# Nanobody mutations against a bacterial plasmid stabilization protein

The target is a plasmid stabilization protein from bacteria.

Target sequence: MYKILIKKSAEKDIDGINEPYLSAIINDIESLKENPRNINVKKLVNKSNEYRLRVGDYRVLFFIEEEEKVIKISRVIHRKDAYK

Starting nanobody binder, numbered sequentially along the chain: EVQLVESGGGTVQPGGSLRLSCEVSGTLSGYFIMGWDRQAPGKQRELVATIDSRGVITYADSVKGRFAISRDKDKNTVYLEMNNLKPEDTAVYYCDVIQYNRRTRELIRSWGQGTQVTVSS

The predicted pose of the binder on its target:
């Protein structure tokens, strides 16, 4: 079972979310402990070990560190802002 | 870390009502989500209802209009009022809390032991 850590960048993102969707986002993030490669998850193209979880209009960016069994949540951003 | 104690389960006839309670001991601060899941024999655990620290409520489609979740902020107790119960609602009901530890930056879920709800004639 994976441990989920919230990086400071994602903590800042989450602290700025005052929408009713926050509980759904957090529930789906926690569910990554059991299955980090579920149907709502895509591996990011041209990125090493970086993934995106879709939760409604939000995208959760995360890394999987397999050896330590740690998922690090790096960003929680609205889909309109998801392109870098 | 928190401890969760459910109560209020039992056996009722179809169309009946039950009220589940979950008392949370320990410290809850910052953002957290309290809720109810259920698991019927041979089935996967299913999210039923949630209420977060801001008061935002969600329900599974299968229980909308029949179940009501609420929270007593003073006692850190969450309730699930279940009305118009159906045989398919038969399951073990689990209380849970998701909380975020700002010191370790870890997202943690805690579960209760569960309480049996049986709907049969």
């Amino acid at each position: 079972m994976y441990k989920i850590l919230i990086k400071k960048s994602a903590e800042k993102d989450i602290d700025g979310i005052n929408e009713p969707y926050l509980s759904a986002i957090i529930n789906d993030i926690e569910s990554l402990k059991e299955n980090p490669r579920n149907i709502n998850v895509k591996k990011l193209v041209n990125k090493s070990n970086e993934y995106r979880l879709r939760v409604g209009d939000y995208r959760v960016l995360f890394f999987i560190e397999e050896e330590e069994k740690v998922i690090k949540i790096s960003r929680v951003i609205h889909r309109k802002d998801a392109y870098k | 870390e928190v401890q969760l104690v459910e109560s209020g389960g039992g056996t009722v006839q179809p169309g009946g009502s039950l009220r589940l309670s979950c008392e949370v001991s320990g410290t809850l601060s910052g953002y957290f989500i309290m809720g109810w899941d259920r698991q019927a024999p041979g089935k996967q655990r299913e999210l039923v209802a949630t209420i977060d620290s801001r008061g935002v409520i969600t329900y599974a489609d299968s229980v909308k209009g029949r179940f009501a979740i609420s929270r007593d902020k003073d006692k850190n107790t969450v309730y699930l009022e279940m009305n118009n119960l159906k045989p398919e609602d038969t399951a073990v009901y689990y209380c849970d809390v998701i909380q975020y530890n700002r010191r370790t930056r870890e997202l943690i879920r805690s579960w209760g032991q569960g309480t049996q709800v049986t709907v049969s004639s």

All structures and effects on binding are computed rather than measured, and may be mistaken.

## Trial 1: Y31->M + D52->T + Y100->M

In the starting design, the first baseline, binder Y31 (CDR1) lies against target L22 and I26, D52 (CDR2) grazes target S23, and Y100 (CDR3) contacts target I6 and hydrogen-bonds to E11. The mutant scores below the baseline. M31 keeps only target I26, T52 brushes E19 and S23, and M100 retains its neighbors without the hydrogen bond. Binder V56 also leaves target P20. Thinner packing may explain the loss.

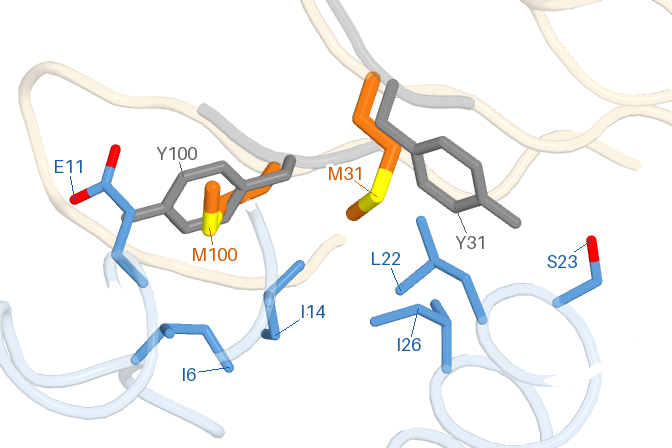
Binder Y31->M and Y100->M near target I6, E11, L22 and I26, with old side chains in gray, new ones in orange and target residues in blue. In every panel, a dashed line is a polar contact in that particular model; the text follows the consensus of the predictions, so the two can differ.

## Trial 2: Y31->H + L107->W

Binder Y31 rests on target L22 and I26. In CDR3, L107 sits among target I4, I26, I29 and E30, with backbone hydrogen bonds to I4 and K33. Predicted affinity is far lower. No reliable bound arrangement emerges, so the new contacts are unknown. Tryptophan may be too large for the leucine's site, although histidine could contribute.

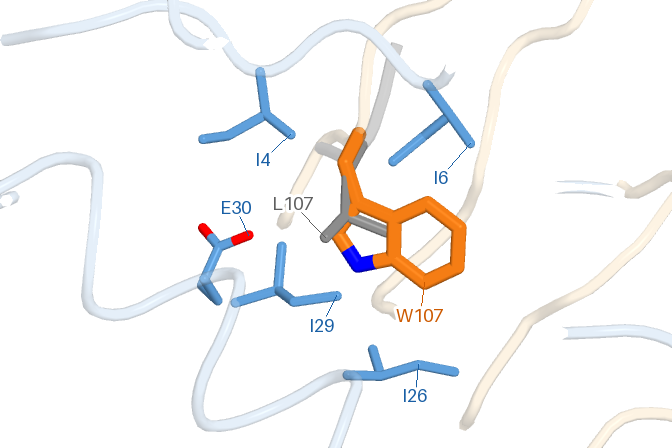
Binder L107->W with target I4, I26, I29 and E30.

## Trial 3: D52->Y + E106->W

Binder D52 only skims target S23, while E106 (CDR3) lies across target strand residues K3 and L5. The pair is predicted to be very damaging. Y52 reaches target E19, and W106 adds I4 and V70, but binder L107 loses target I29. The bulky rings may gain surface at the cost of disturbing the neighboring fit.

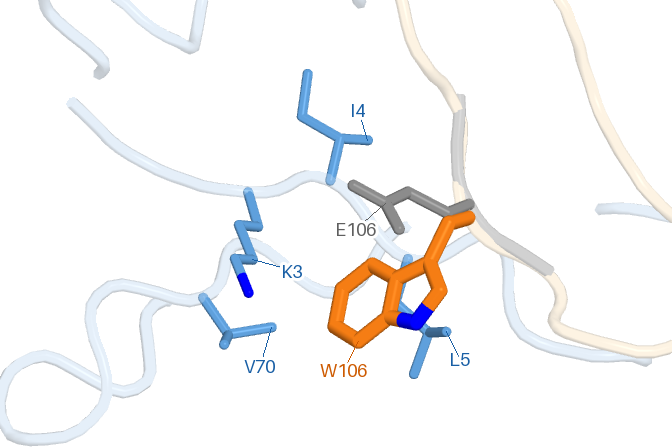
Binder E106->W with target K3, I4, L5 and V70.

## Trial 4: Y31->E + Y100->L

Binder Y31 covers target L22 and I26, and Y100 meets target I6 and E11. The result is a large predicted loss. E31 abandons the hydrophobic patch and sits near target D15, another negative charge, while L100 touches only I6. Repulsion and lost packing at position 31 are plausible causes, though the mutations are not separated.

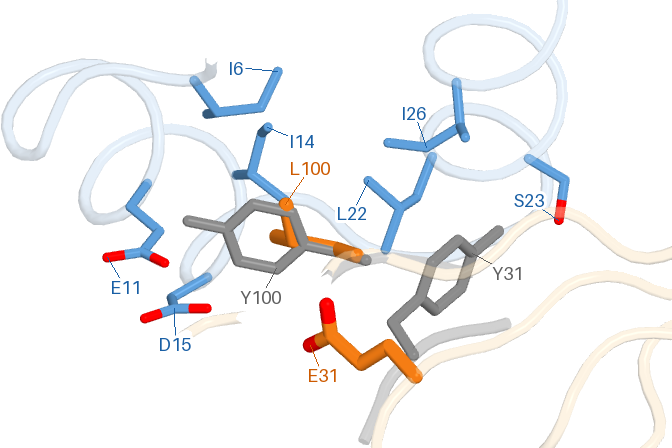
Binder Y31->E and Y100->L with target I6, E11, D15, L22 and I26.

## Trial 5: Y31->F + T50->H + I98->Y

Binder Y31 contacts target L22 and I26, T50 (CDR2) is at the edge of target S23 and N27, and I98 (CDR3) rests on N27 and E30. Predicted binding is sharply reduced. The complex is too uncertain to assign contacts. Rings at 50 and 98 may crowd the target helix, and phenylalanine removes a hydroxyl at 31.

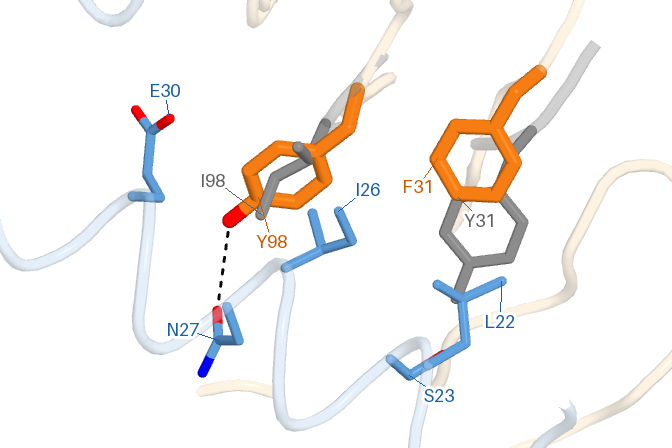
Binder I98->Y and Y31->F with target L22, I26, N27 and E30.

## Trial 6: I33->M + R105->M

Binder I33 (CDR1) touches target S23 and I26. R105 (CDR3) pairs its backbone with target I6 and lies against I6 and the similarly charged K8. Predicted affinity is lower. M33 trades target I26 for N27, binder I98 does the reverse, and M105 keeps only the backbone bond. Binder R102 also loses its salt bridge to target D15. These losses appear to outweigh any relief of charge repulsion.

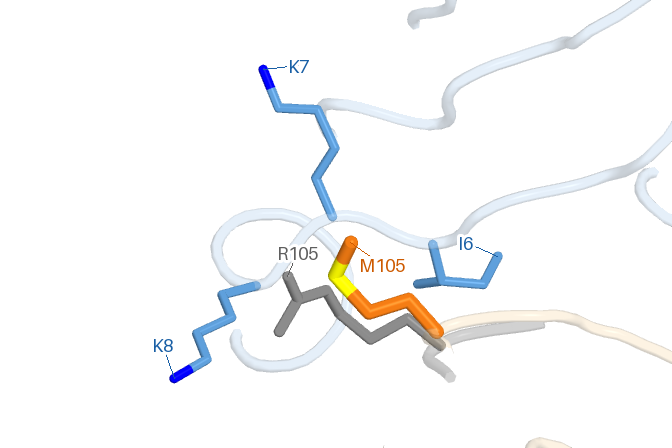
Binder R105->M with target I6, K7 and K8.

## Trial 7: S29->N + D52->T + Y100->L

Binder S29 (CDR1) has no stable target contact, D52 grazes target S23, and Y100 contacts target I6 and hydrogen-bonds to E11. This design scores above the baseline and replaces it.

N29 stays off the target and L100 keeps only target I6. T52 now touches and hydrogen-bonds to target E19, as does binder Y31, and binder R54 bonds to the backbone of target I17. Binder V56 and I98 release target P20 and N27, respectively. Exchanging an acid for a hydroxyl near E19 plausibly favors this network, but no mutation is isolated. D52->T and Y100->L each appeared earlier in a losing design, both times without Y31.

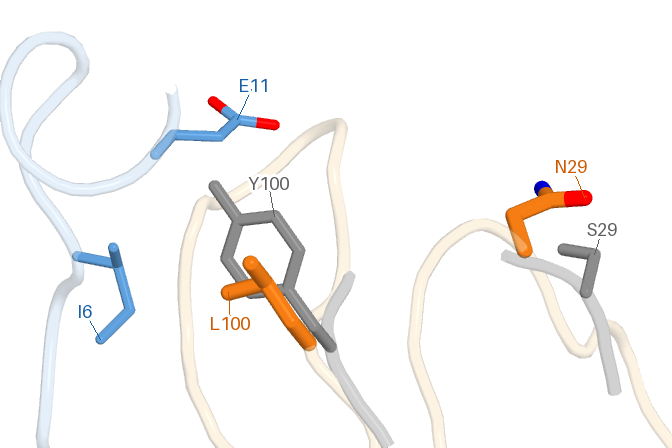
Binder Y100->L and S29->N, with target I6 and E11.

## Trial 8: L107->V + R109->F

Binder L107 bridges target strand residue I4 and helix residues I26, I29 and E30, while R109 (CDR3) forms a salt bridge with E30. The mutant scores far below the baseline. V107 keeps the backbone pairing and contacts target I4 and I6, but loses the helix and the bond to K33. F109 lies on target I4, E30 and K33 without the salt bridge. Valine is probably too short to span the site, though F109 may share responsibility.

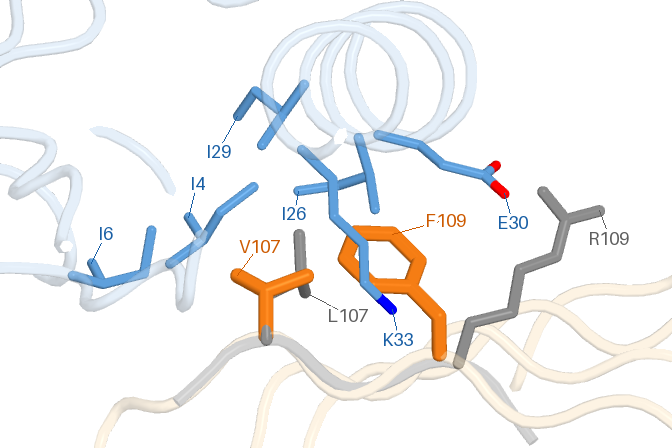
Binder L107->V and R109->F with target I4, I26, I29, E30 and K33.

## Trial 9: V56->F + N101->D

Binder V56 (CDR2) now touches target E19, and N101 (CDR3) makes no lasting target contact. Predicted binding is improved, and both mutations enter the baseline. F56 covers target P20 as well as E19, while D101 remains out of contact. Aromatic rings pack well against proline, making F56 the likelier source, although an indirect effect of D101 is possible.

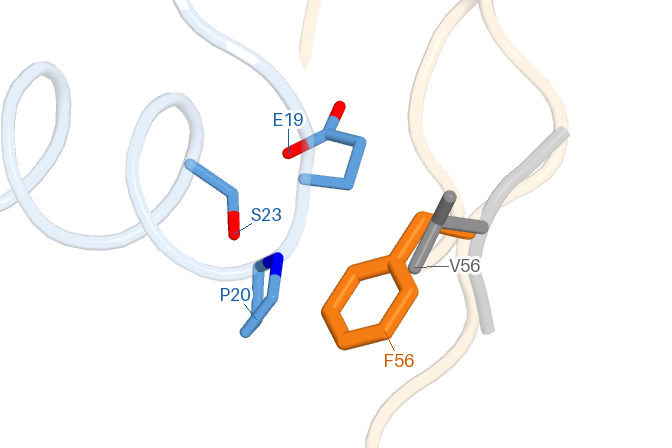
Binder V56->F with target E19, P20 and S23.

## Trial 10: I57->L + I108->L

Binder I57 (CDR2) is clear of the target, and I108 (CDR3) just reaches target K33. Predicted binding is essentially unchanged, so the baseline stays. Each leucine behaves like the isoleucine it replaces, as expected for conservative changes at the margin of an interface.

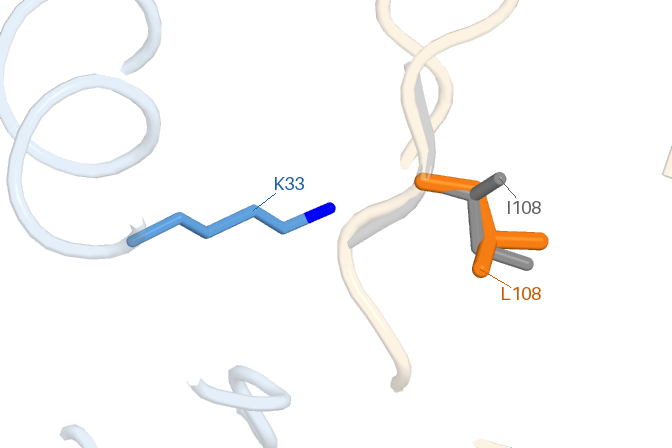
Binder I108->L with target K33.

## Trial 11: F56->G + T58->I + D101->N

Binder F56 lies over target E19 and P20, while T58 (CDR2) and D101 have no steady partners on the target. The combination gives a predicted loss. G56 and I58 only brush target E19 and S23, respectively, and N101 contacts nothing on the target. This fits a useful role for the ring, but position 101 reverts too, so the gain in trial 9 remains unassigned.

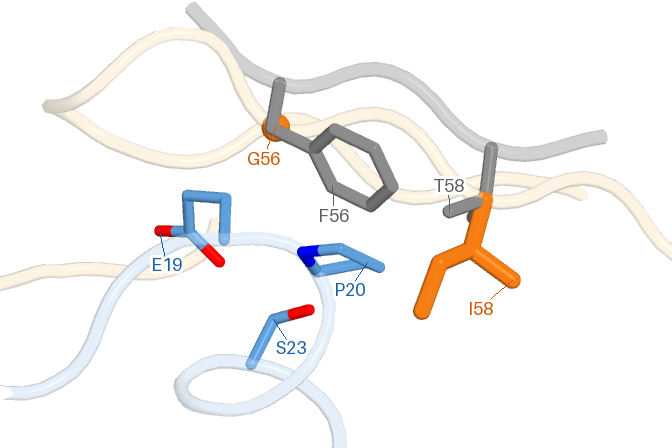
Binder F56->G and T58->I with target E19, P20 and S23.

## Trial 12: Y31->R + I98->F

Binder Y31 contacts target E19, L22 and I26 and hydrogen-bonds to E19 and the S23 backbone. I98 rests on target E30. Predicted affinity is much lower. R31 forms a salt bridge with target D15 and F98 spreads over I26, N27 and E30, but the binder shifts. Its T52 and R54 lose their hydrogen bonds to target E19 and I17. The new contacts apparently cannot repay the disrupted network.

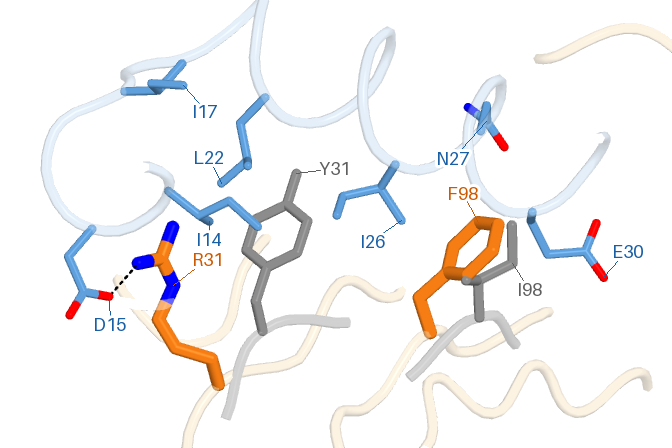
Binder Y31->R and I98->F with target D15, L22, I26, N27 and E30.

## Trial 13: Y31->F + R54->S + R105->G

Binder Y31 and R54 (CDR2) both contact target E19, with Y31 bonding to it and R54 to the I17 backbone. R105 lies along target I6 and K8. The set is predicted to be damaging. F31 keeps target L22 and I26 but loses the hydrogen bonds, S54 disengages, and G105 retains only the backbone pairing. Binder T52 also loses its bond to target E19, suggesting that these polar contacts support one another.

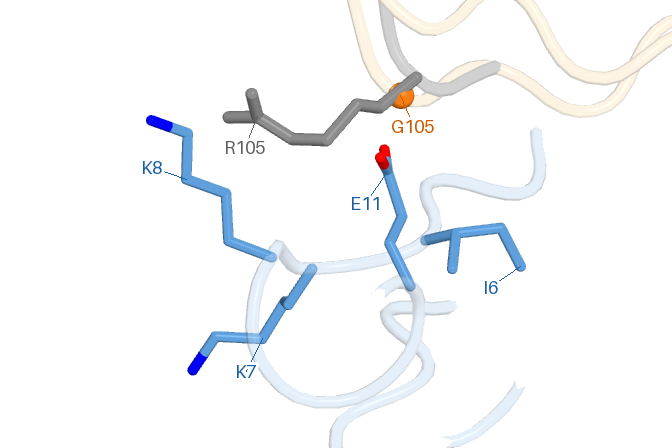
Binder R105->G with target I6, K7, K8 and E11.

## Trial 14: T52->L + R102->S

Binder T52 hydrogen-bonds to target E19, and R102 (CDR3) forms salt bridges with target E11 and D15. Predicted binding is greatly reduced. L52 touches target E19 and S23 but has no side-chain donor, S102 loses contact, and binder R54 no longer rests on E19. Both mutations remove partners for acidic target residues, and either could account for the drop.

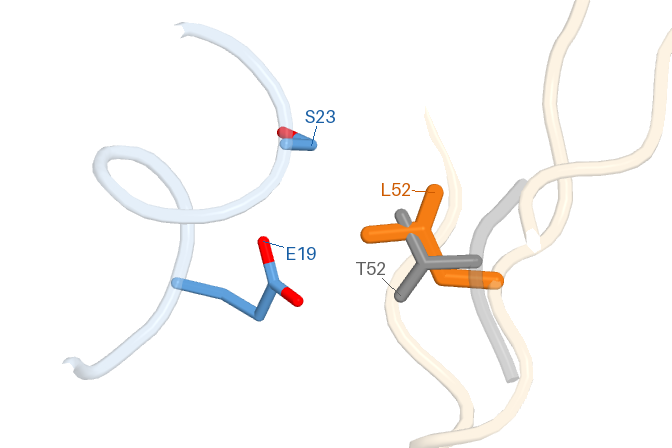
Binder T52->L with target E19 and S23.

## Trial 15: Y31->L + R54->K + L100->A

Binder Y31 links target E19 to L22 and I26, R54 bonds to the backbone of target I17, and L100 contacts target I6. The design scores far below the baseline. L31 keeps only target I26, while K54 and A100 make no steady contact. Binder T52 loses its bond to target E19, and binder L107 leaves I26. Retaining hydrophobicity at 31 and charge at 54 seems insufficient here, and the shorter A100 may add to the loss.

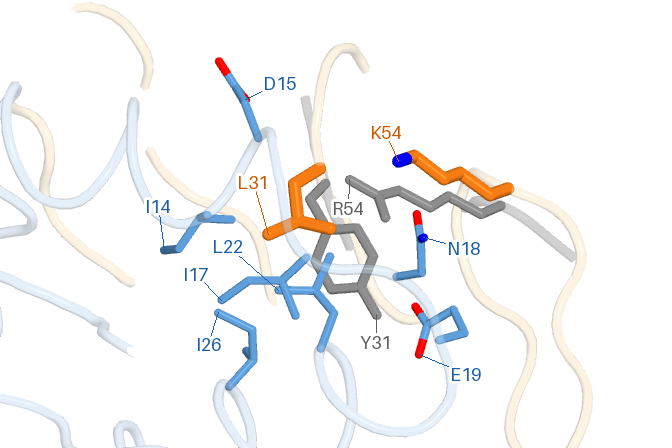
Binder Y31->L and R54->K with target I17, E19, L22 and I26.

## Trial 16: T52->S + R102->Y + R109->S

Binder T52 bonds to target E19, R102 pairs with target E11 and D15, and R109 with target E30. The mutations are predicted to be tolerated, with no clear gain, and are not carried forward. S52 preserves the E19 bond, Y102 only grazes E11, and S109 hydrogen-bonds to E30 and K33. Binder F56 and I98 gain target S23 and N27, respectively. The salt bridges thus look replaceable, which points toward T52->L in trial 14, although the new contacts may be compensating.

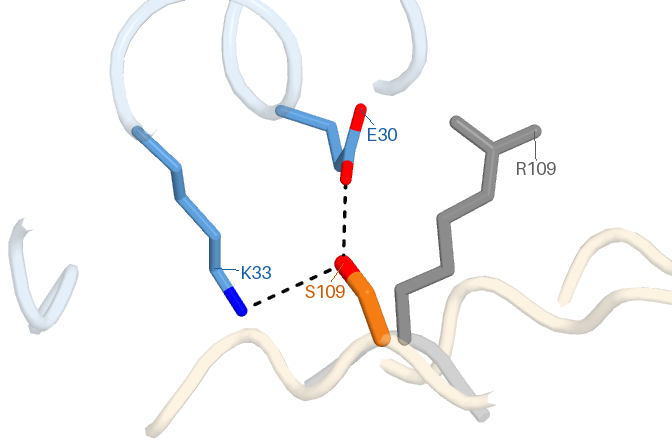
Binder R109->S with target E30 and K33.

## Final design

The best design comes from trial 9 and carries S29->N + D52->T + V56->F + Y100->L + N101->D. It scores far above the start, and its interface is modelled with confidence.

Final sequence: EVQLVESGGGTVQPGGSLRLSCEVSGTLNGYFIMGWDRQAPGKQRELVATITSRGFITYADSVKGRFAISRDKDKNTVYLEMNNLKPEDTAVYYCDVIQLDRRTRELIRSWGQGTQVTVSS

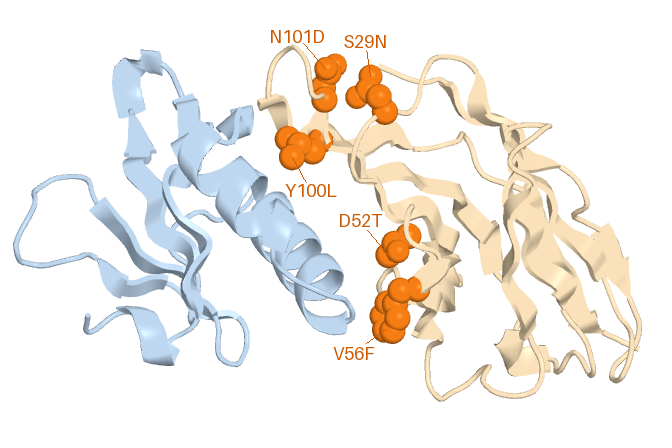
The final complex, with the target in pale blue, the binder in pale orange and side chains that differ from the start as orange spheres.

## What the predictions favor

Around target E19, the predictions favor a set of hydrogen-bond donors: tyrosine at binder position 31, threonine or serine at 52, and arginine at 54 reaching the target I17 backbone. Y31 also covers target L22 and I26, and every design replacing it scores lower, though always with other mutations. An aromatic ring at binder 56 appears to suit target P20.

Along the target strand, binder residues 105 and 107 pair their backbones with target I6 and I4. Leucine at 107 seems the appropriate size to bridge strand and helix, supported by isoleucines at binder 33 and 98 and leucine at 100. Designs keeping binder R105 are preferred despite nearby target K8, whereas R102 and R109 can give way together in at least one combination.

The predictions argue against an acid at binder 31, large side chains at 52, rings at 98, tryptophan at 106, and either valine or tryptophan at 107. These preferences are inferred from combined mutations, but they consistently put preserving the E19 network and the fit of L107 ahead of adding contacts.